Engineer: Two sequences to begin with. The target is dihydroneopterin aldolase from Alphaproteobacteria, possibly one domain of it.

Target sequence: MADLIIRLEELEITMFLGIHDFERARMQRVLVSAEITVTGTDWQAGRFFDYDRVAEFIRSFNGSRIDTQEELVSRIHAFVHGLDGVAHAAISSKKPDVYPDAKAVGVVLRG
Starting binder sequence: LRESIRKLERALREGGAEAAEEMIYEEYDEIDEAMNRAEPEIGAAAREAMVEFYQEYMRNGATPETDRKFREFISALRRVAQ

Which part of the target does the binder sit on?

Analyst: A patch built from F16, the R24-M27 stretch, the N62-R65 loop and the strand residue T14. Two binder helices cover it. On helix 2, Y25 and Y28 pack on F16, D29 forms a salt bridge with R65, and E21 packs on R26. On helix 3, R47 and M50 meet G63, V51 and Q55 meet T14, and Y54 lies against F16 and M27. All structures and binding effects discussed here are computed, not measured in a laboratory, so whether any design really binds is unknown.

Engineer: Start on helix 3, with V51I. Is it deleterious to binding of the target?

Analyst: Yes, it is predicted to be deleterious, so the starting design remains the running best. V51 packs on the target's T14 and N62. The model gives no dependable placement for I51, so the cause is uncertain. One inference is that the spot is snug and the larger side chain fits poorly.

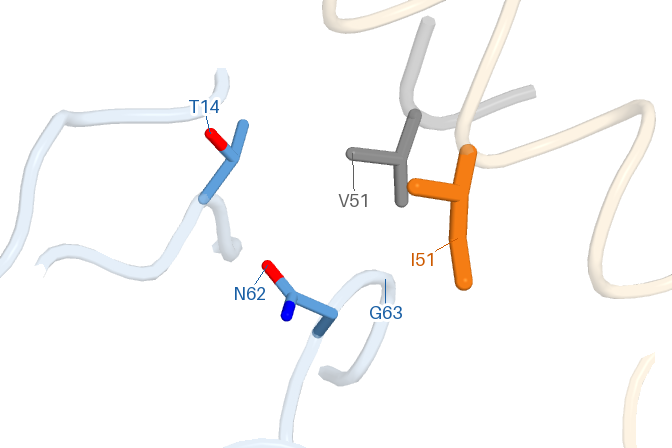
V51I beside target residues T14, N62 and G63, with the old side chain in gray, the new one in orange and the target in blue. Throughout, dashed lines are the polar contacts of just the one model drawn; the text goes by what most predictions agree on, which may be fewer bonds.

Engineer: Next, R47A on the same helix. Claim: this variant is a better binder than the running best. Agree or disagree?

Analyst: Disagree; it is predicted to bind worse, and R47 stays. The arginine side chain hydrogen-bonds to the backbone of the target's G63 and packs on that glycine. A47 isn't placed reliably, but alanine has no polar group to replace that bond, which probably contributes.

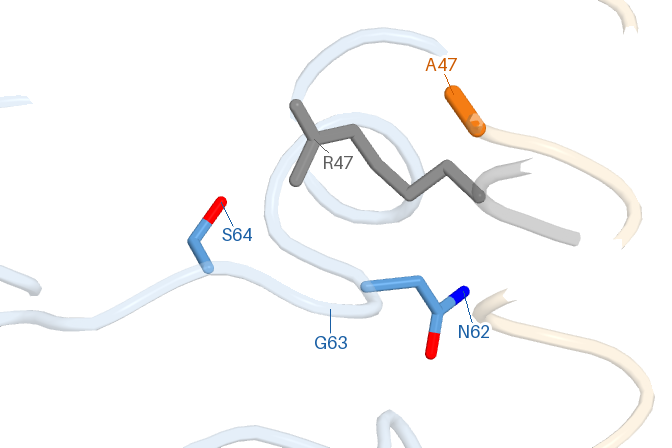
R47A, with target residues N62, G63 and S64.

Engineer: Further along helix 3, Q55N. Does it hurt the binder's binding?

Analyst: Yes, the prediction is weaker binding, and Q55 is kept. Q55 packs on the target's T14 and hydrogen-bonds to it. Asparagine carries the same amide on a shorter side chain, so it may not reach as well. Its modelled position is too uncertain to confirm that.

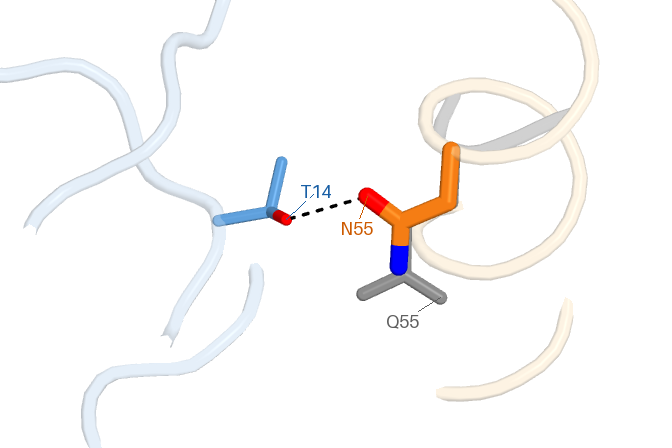
Q55N, with target residue T14.

Engineer: Now a pair, D29A/Y54W, one replacement on each helix. Is the variant an improvement over the running best for binding the target?

Analyst: No, it's a predicted step backward, and neither replacement is carried forward. D29 has a salt bridge with the target's R65, while Y54 packs on F16 and M27. Neither new side chain has a trustworthy position. Alanine can't pair with R65's charge, a likely cost, but the effect of tryptophan can't be separated from it.

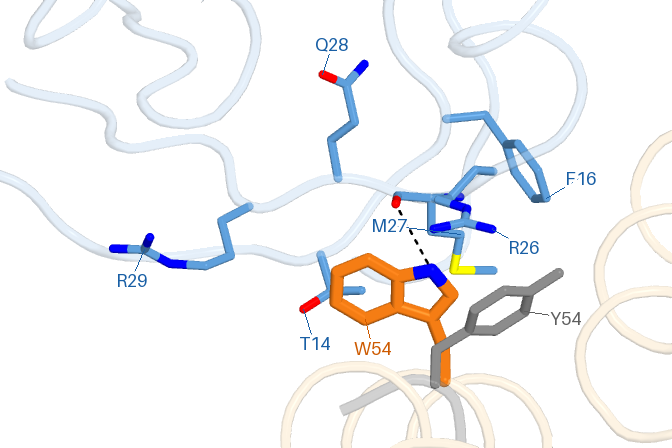
Y54W, with target residues T14, F16, R26, M27, Q28 and R29.

Engineer: Staying on helix 2, Y25R/D29N. Is this deleterious to binding of the target?

Analyst: Yes, deleterious by prediction, so both original residues stay. Y25 packs on the target's F16, R24 and A25, and D29 pairs with R65. The new poses are unreliable, but the pair adds a positive charge and removes a negative one near target arginines, so repulsion is a reasonable inference. The two shares can't be divided.

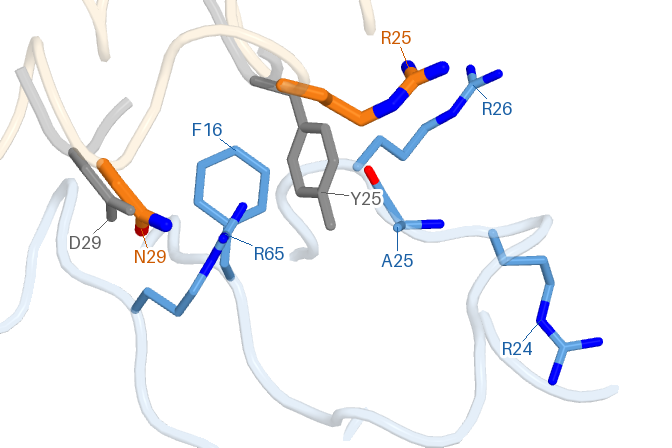
Y25R and D29N, with target residues F16, R24, A25, R26 and R65.

Engineer: Consider Y28F/Y57L, on helices 2 and 3. Claim: the variant is a better binder than the running best. Agree or disagree?

Analyst: Agree, it is predicted to bind better, and both replacements are carried forward. Y28 packs on the target's F16 and R65, and its side chain hydrogen-bonds to the backbone of G63. F28 gives up that bond, keeps the packing and adds S64. Position 57 has no steady target contact before or after. Perhaps a purely hydrophobic ring suits the place beside F16, but the gain belongs to the pair.

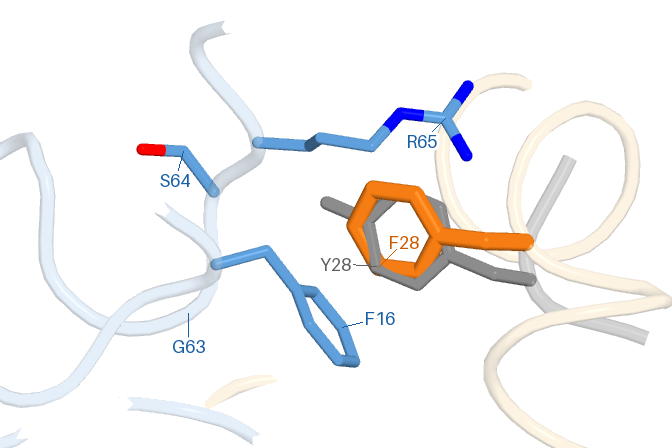
Y28F, with target residues F16, G63, S64 and R65.

Engineer: On that background, Y25M/D29S. Does it hurt the binder's binding?

Analyst: Yes, it is predicted to hurt binding, and the running best is unchanged. M25 still packs on the target's F16, R24 and A25, as Y25 does. S29 has no steady contact, so the salt bridge with R65 is gone. M58 gains packing on the target's R29, evidently without making up the difference. The lost charge pair is the likelier cause, though the loss of the aromatic ring at 25 isn't ruled out.

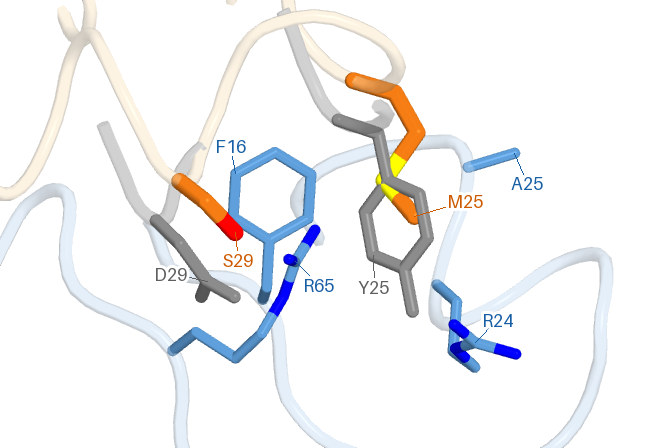
Y25M and D29S, with target residues F16, R24, A25 and R65.

Engineer: Two more on helix 2: Y25F/F28L. Is the variant an improvement over the running best for binding the target?

Analyst: No, it's a step backward in the predictions, so Y25 and F28 remain. F25 keeps the target's R24 and A25 but loses F16. L28 keeps F16 and R65 but loses S64. Y54 picks up packing on R26. The reduced packing fits the drop, though the two replacements can't be told apart.

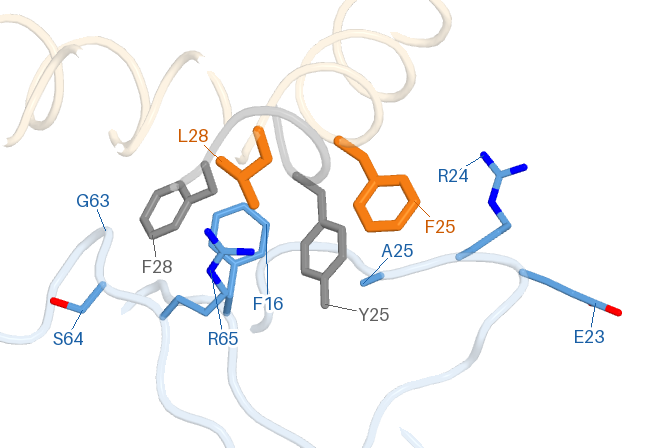
Y25F and F28L, with target residues F16, E23, R24, A25, G63, S64 and R65.

Engineer: D29L/R47E changes charged residues on both helices. Is it deleterious to binding of the target?

Analyst: Yes, strongly so by prediction, and neither replacement is kept. D29 pairs with the target's R65, and R47 hydrogen-bonds to the backbone of G63. Neither new side chain is placed with confidence. Leucine can't form a salt bridge with R65, which probably accounts for part of the loss; the share due to E47 is unknown.

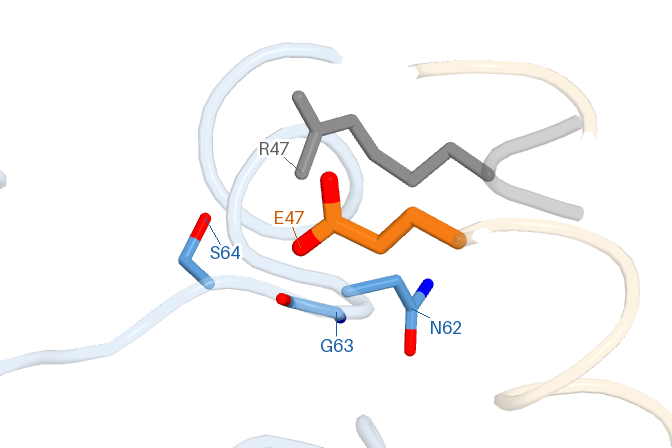
R47E, with target residues N62, G63 and S64.

Engineer: A single replacement on helix 2, E18D. Claim: this variant is a better binder than the running best. Agree or disagree?

Analyst: Disagree; it's predicted to be about equal, and E18 stays. E18 has no steady target contact, and D18 makes only a faint one with the target's R26. Both are negatively charged, and so little changes at the interface that a flat result is unsurprising.

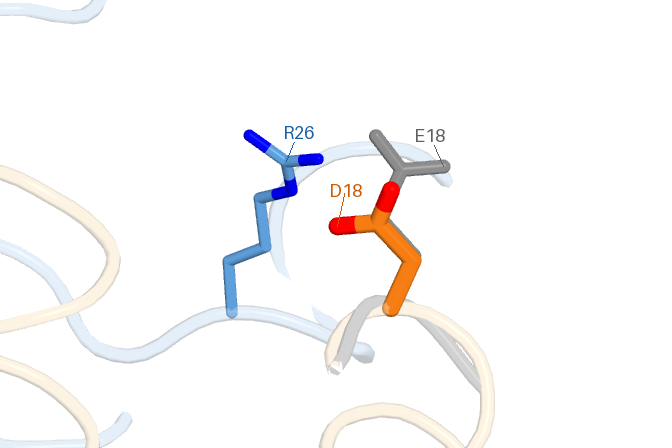
E18D, with target residue R26.

Engineer: Back to helix 3 for Y54F/N60G. Does it hurt the binder's binding?

Analyst: No, it is predicted to help, and both replacements join the running best. F54 packs on the target's F16 and M27 just as Y54 does, and position 60 has no steady contact with either residue. The listed contacts therefore don't explain the gain, and neither replacement can claim it.

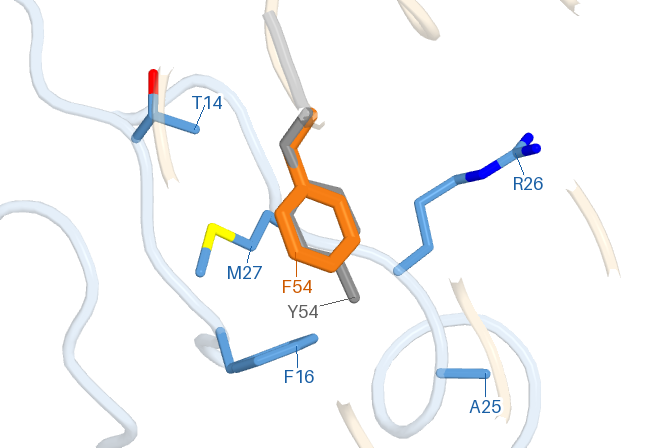
Y54F, with target residues T14, F16, A25, R26 and M27.

Engineer: Now M50Y/V51M, neighbors on helix 3. Is the variant an improvement over the running best for binding the target?

Analyst: No, it's a large predicted step backward, and M50 and V51 stay. M50 packs on the target's M27 and G63, and V51 on T14 and N62. Both replacements are bulkier, so crowding is a plausible cause, but neither has a dependable pose and their effects can't be separated.

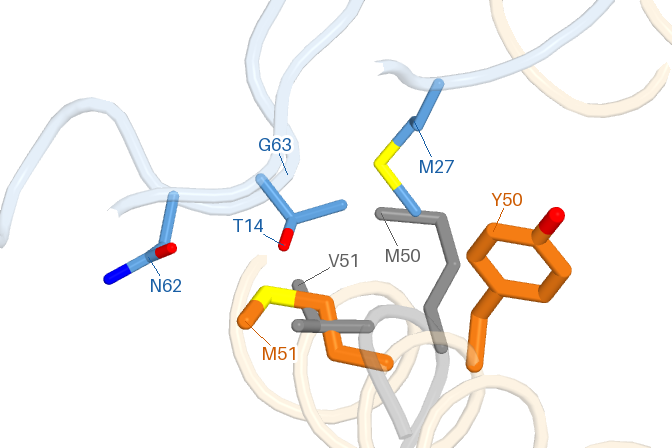
M50Y and V51M, with target residues T14, M27, N62 and G63.

Engineer: D29E/M50A keeps the charge at 29 and shortens the side chain at 50. Is it deleterious to binding of the target?

Analyst: Yes, it's predicted to be severely deleterious, and both originals stay. E29 makes only a slight contact with the target's R65, in place of D29's salt bridge. A50 grazes M27 and no longer packs on G63. Q55 also loses its packing on T14. Less contact at both positions fits the result, without showing which matters more.

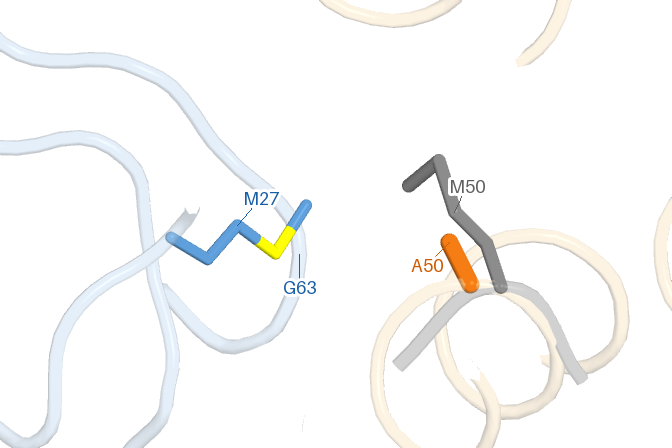
M50A, with target residues M27 and G63.

Engineer: E21G, alone, on helix 2. Claim: this variant is a better binder than the running best. Agree or disagree?

Analyst: Agree, it is predicted to bind better, and G21 is carried forward. E21 packs on the target's R26 and has a salt bridge with it. G21 makes only light contact with F16, R24 and A25. Elsewhere, E18 takes up a salt bridge with R26, I24 packs on F16, and Y25's backbone hydrogen-bonds to R65, while Y25 loses A25. The likely reason is that the smaller residue lets its neighbors settle closer.

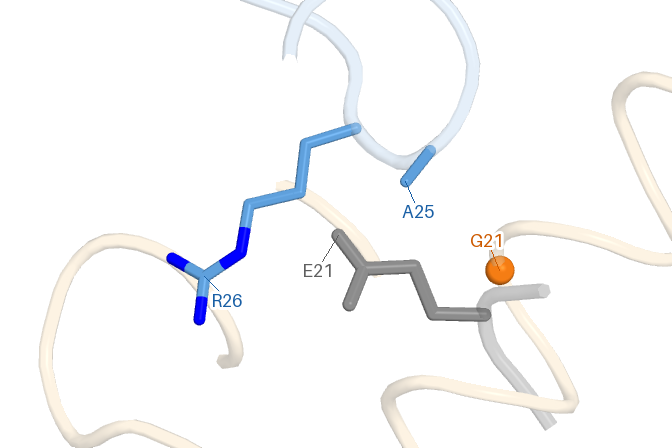
E21G, with target residues A25 and R26.

Engineer: Next door, E22R. Does it hurt the binder's binding?

Analyst: No, it's predicted to help, and R22 enters the running best. E22 packs on the target's A25. R22 keeps that packing and adds a salt bridge with D21. Swapping a negative charge for a positive one near an acidic target residue is the probable reason.

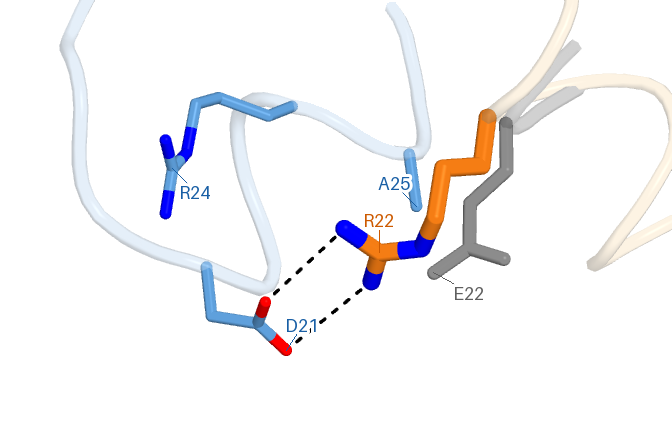
E22R, with target residues D21, R24 and A25.

Engineer: V51S puts a small polar residue on helix 3. Is the variant an improvement over the running best for binding the target?

Analyst: No, it's a step far backward by prediction, and V51 stays. S51 loses the packing on the target's T14 and N62. Around it, R47 no longer packs on G63, Q55 loses its hydrogen bond to T14, and M58 leaves Q28; F28 gains G63. Serine is probably too small and polar to fill valine's place.

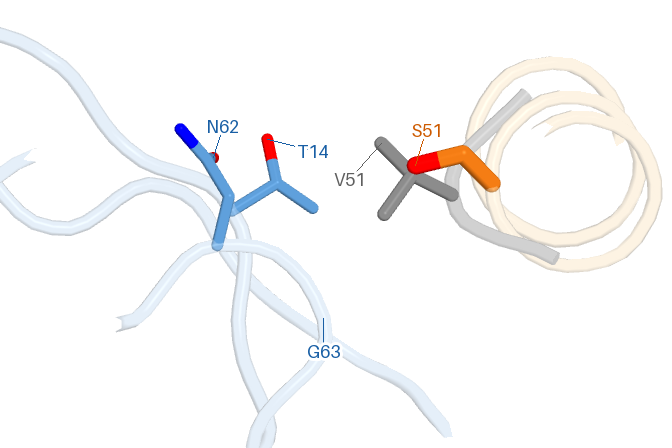
V51S, with target residues T14, N62 and G63.

Engineer: And R22E/F54L, which restores glutamate at 22. Is it deleterious to binding of the target?

Analyst: Yes, highly deleterious by prediction, so R22 and F54 stay. E22 keeps A25 but loses the salt bridge with the target's D21. L54 keeps F16 and M27 but loses R26. M50 also leaves M27, and V51 leaves N62. E22R helped on its own, so undoing it should cost something; how much leucine adds isn't isolated.

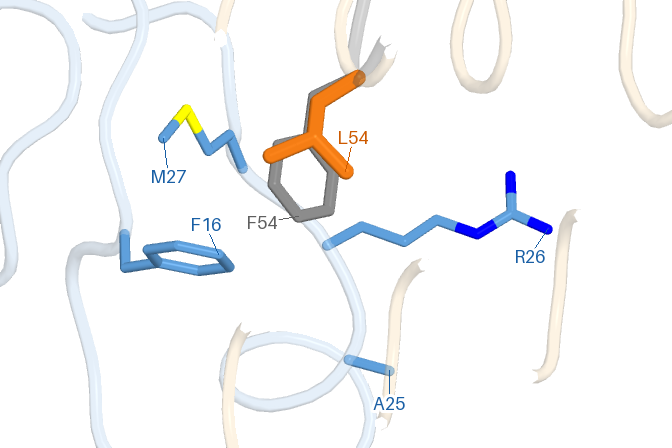
F54L, with target residues F16, A25, R26 and M27.

Engineer: Which design finishes as the overall best?

Analyst: The one carrying Y28F, Y57L, Y54F, N60G, E21G and E22R, predicted to be far better than the start.

Final binder sequence: LRESIRKLERALREGGAEAAGRMIYEEFDEIDEAMNRAEPEIGAAAREAMVEFFQELMRGGATPETDRKFREFISALRRVAQ

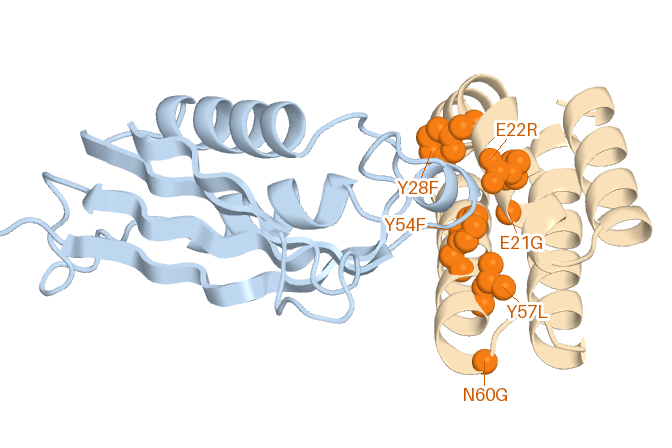
The whole final complex, target in pale blue and binder in pale orange, with side chains that differ from the start as orange spheres.

Engineer: What does this target want from a binder?

Analyst: The predictions favor a hydrophobic center with charges matched around it. Aromatic residues at 25, 28 and 54 cover the target's F16 and its surroundings; phenylalanine appears in the best design at 28 and 54, though it arrived there alongside other replacements. Position 51 favors valine: isoleucine and serine each do worse alone. M50 should probably stay, since tyrosine and alanine both appear only in losing pairs.

For charge, keep aspartate at 29 facing R65. Every replacement there loses, even glutamate, though always with a partner change. Arginine suits 22, near D21, and glycine suits 21. At 47, arginine reaches the G63 backbone and alanine is worse; at 55, glutamine serves T14 better than asparagine. Avoid removing these polar contacts, adding positive charge near R24 and R65, or altering the snug spot at 51.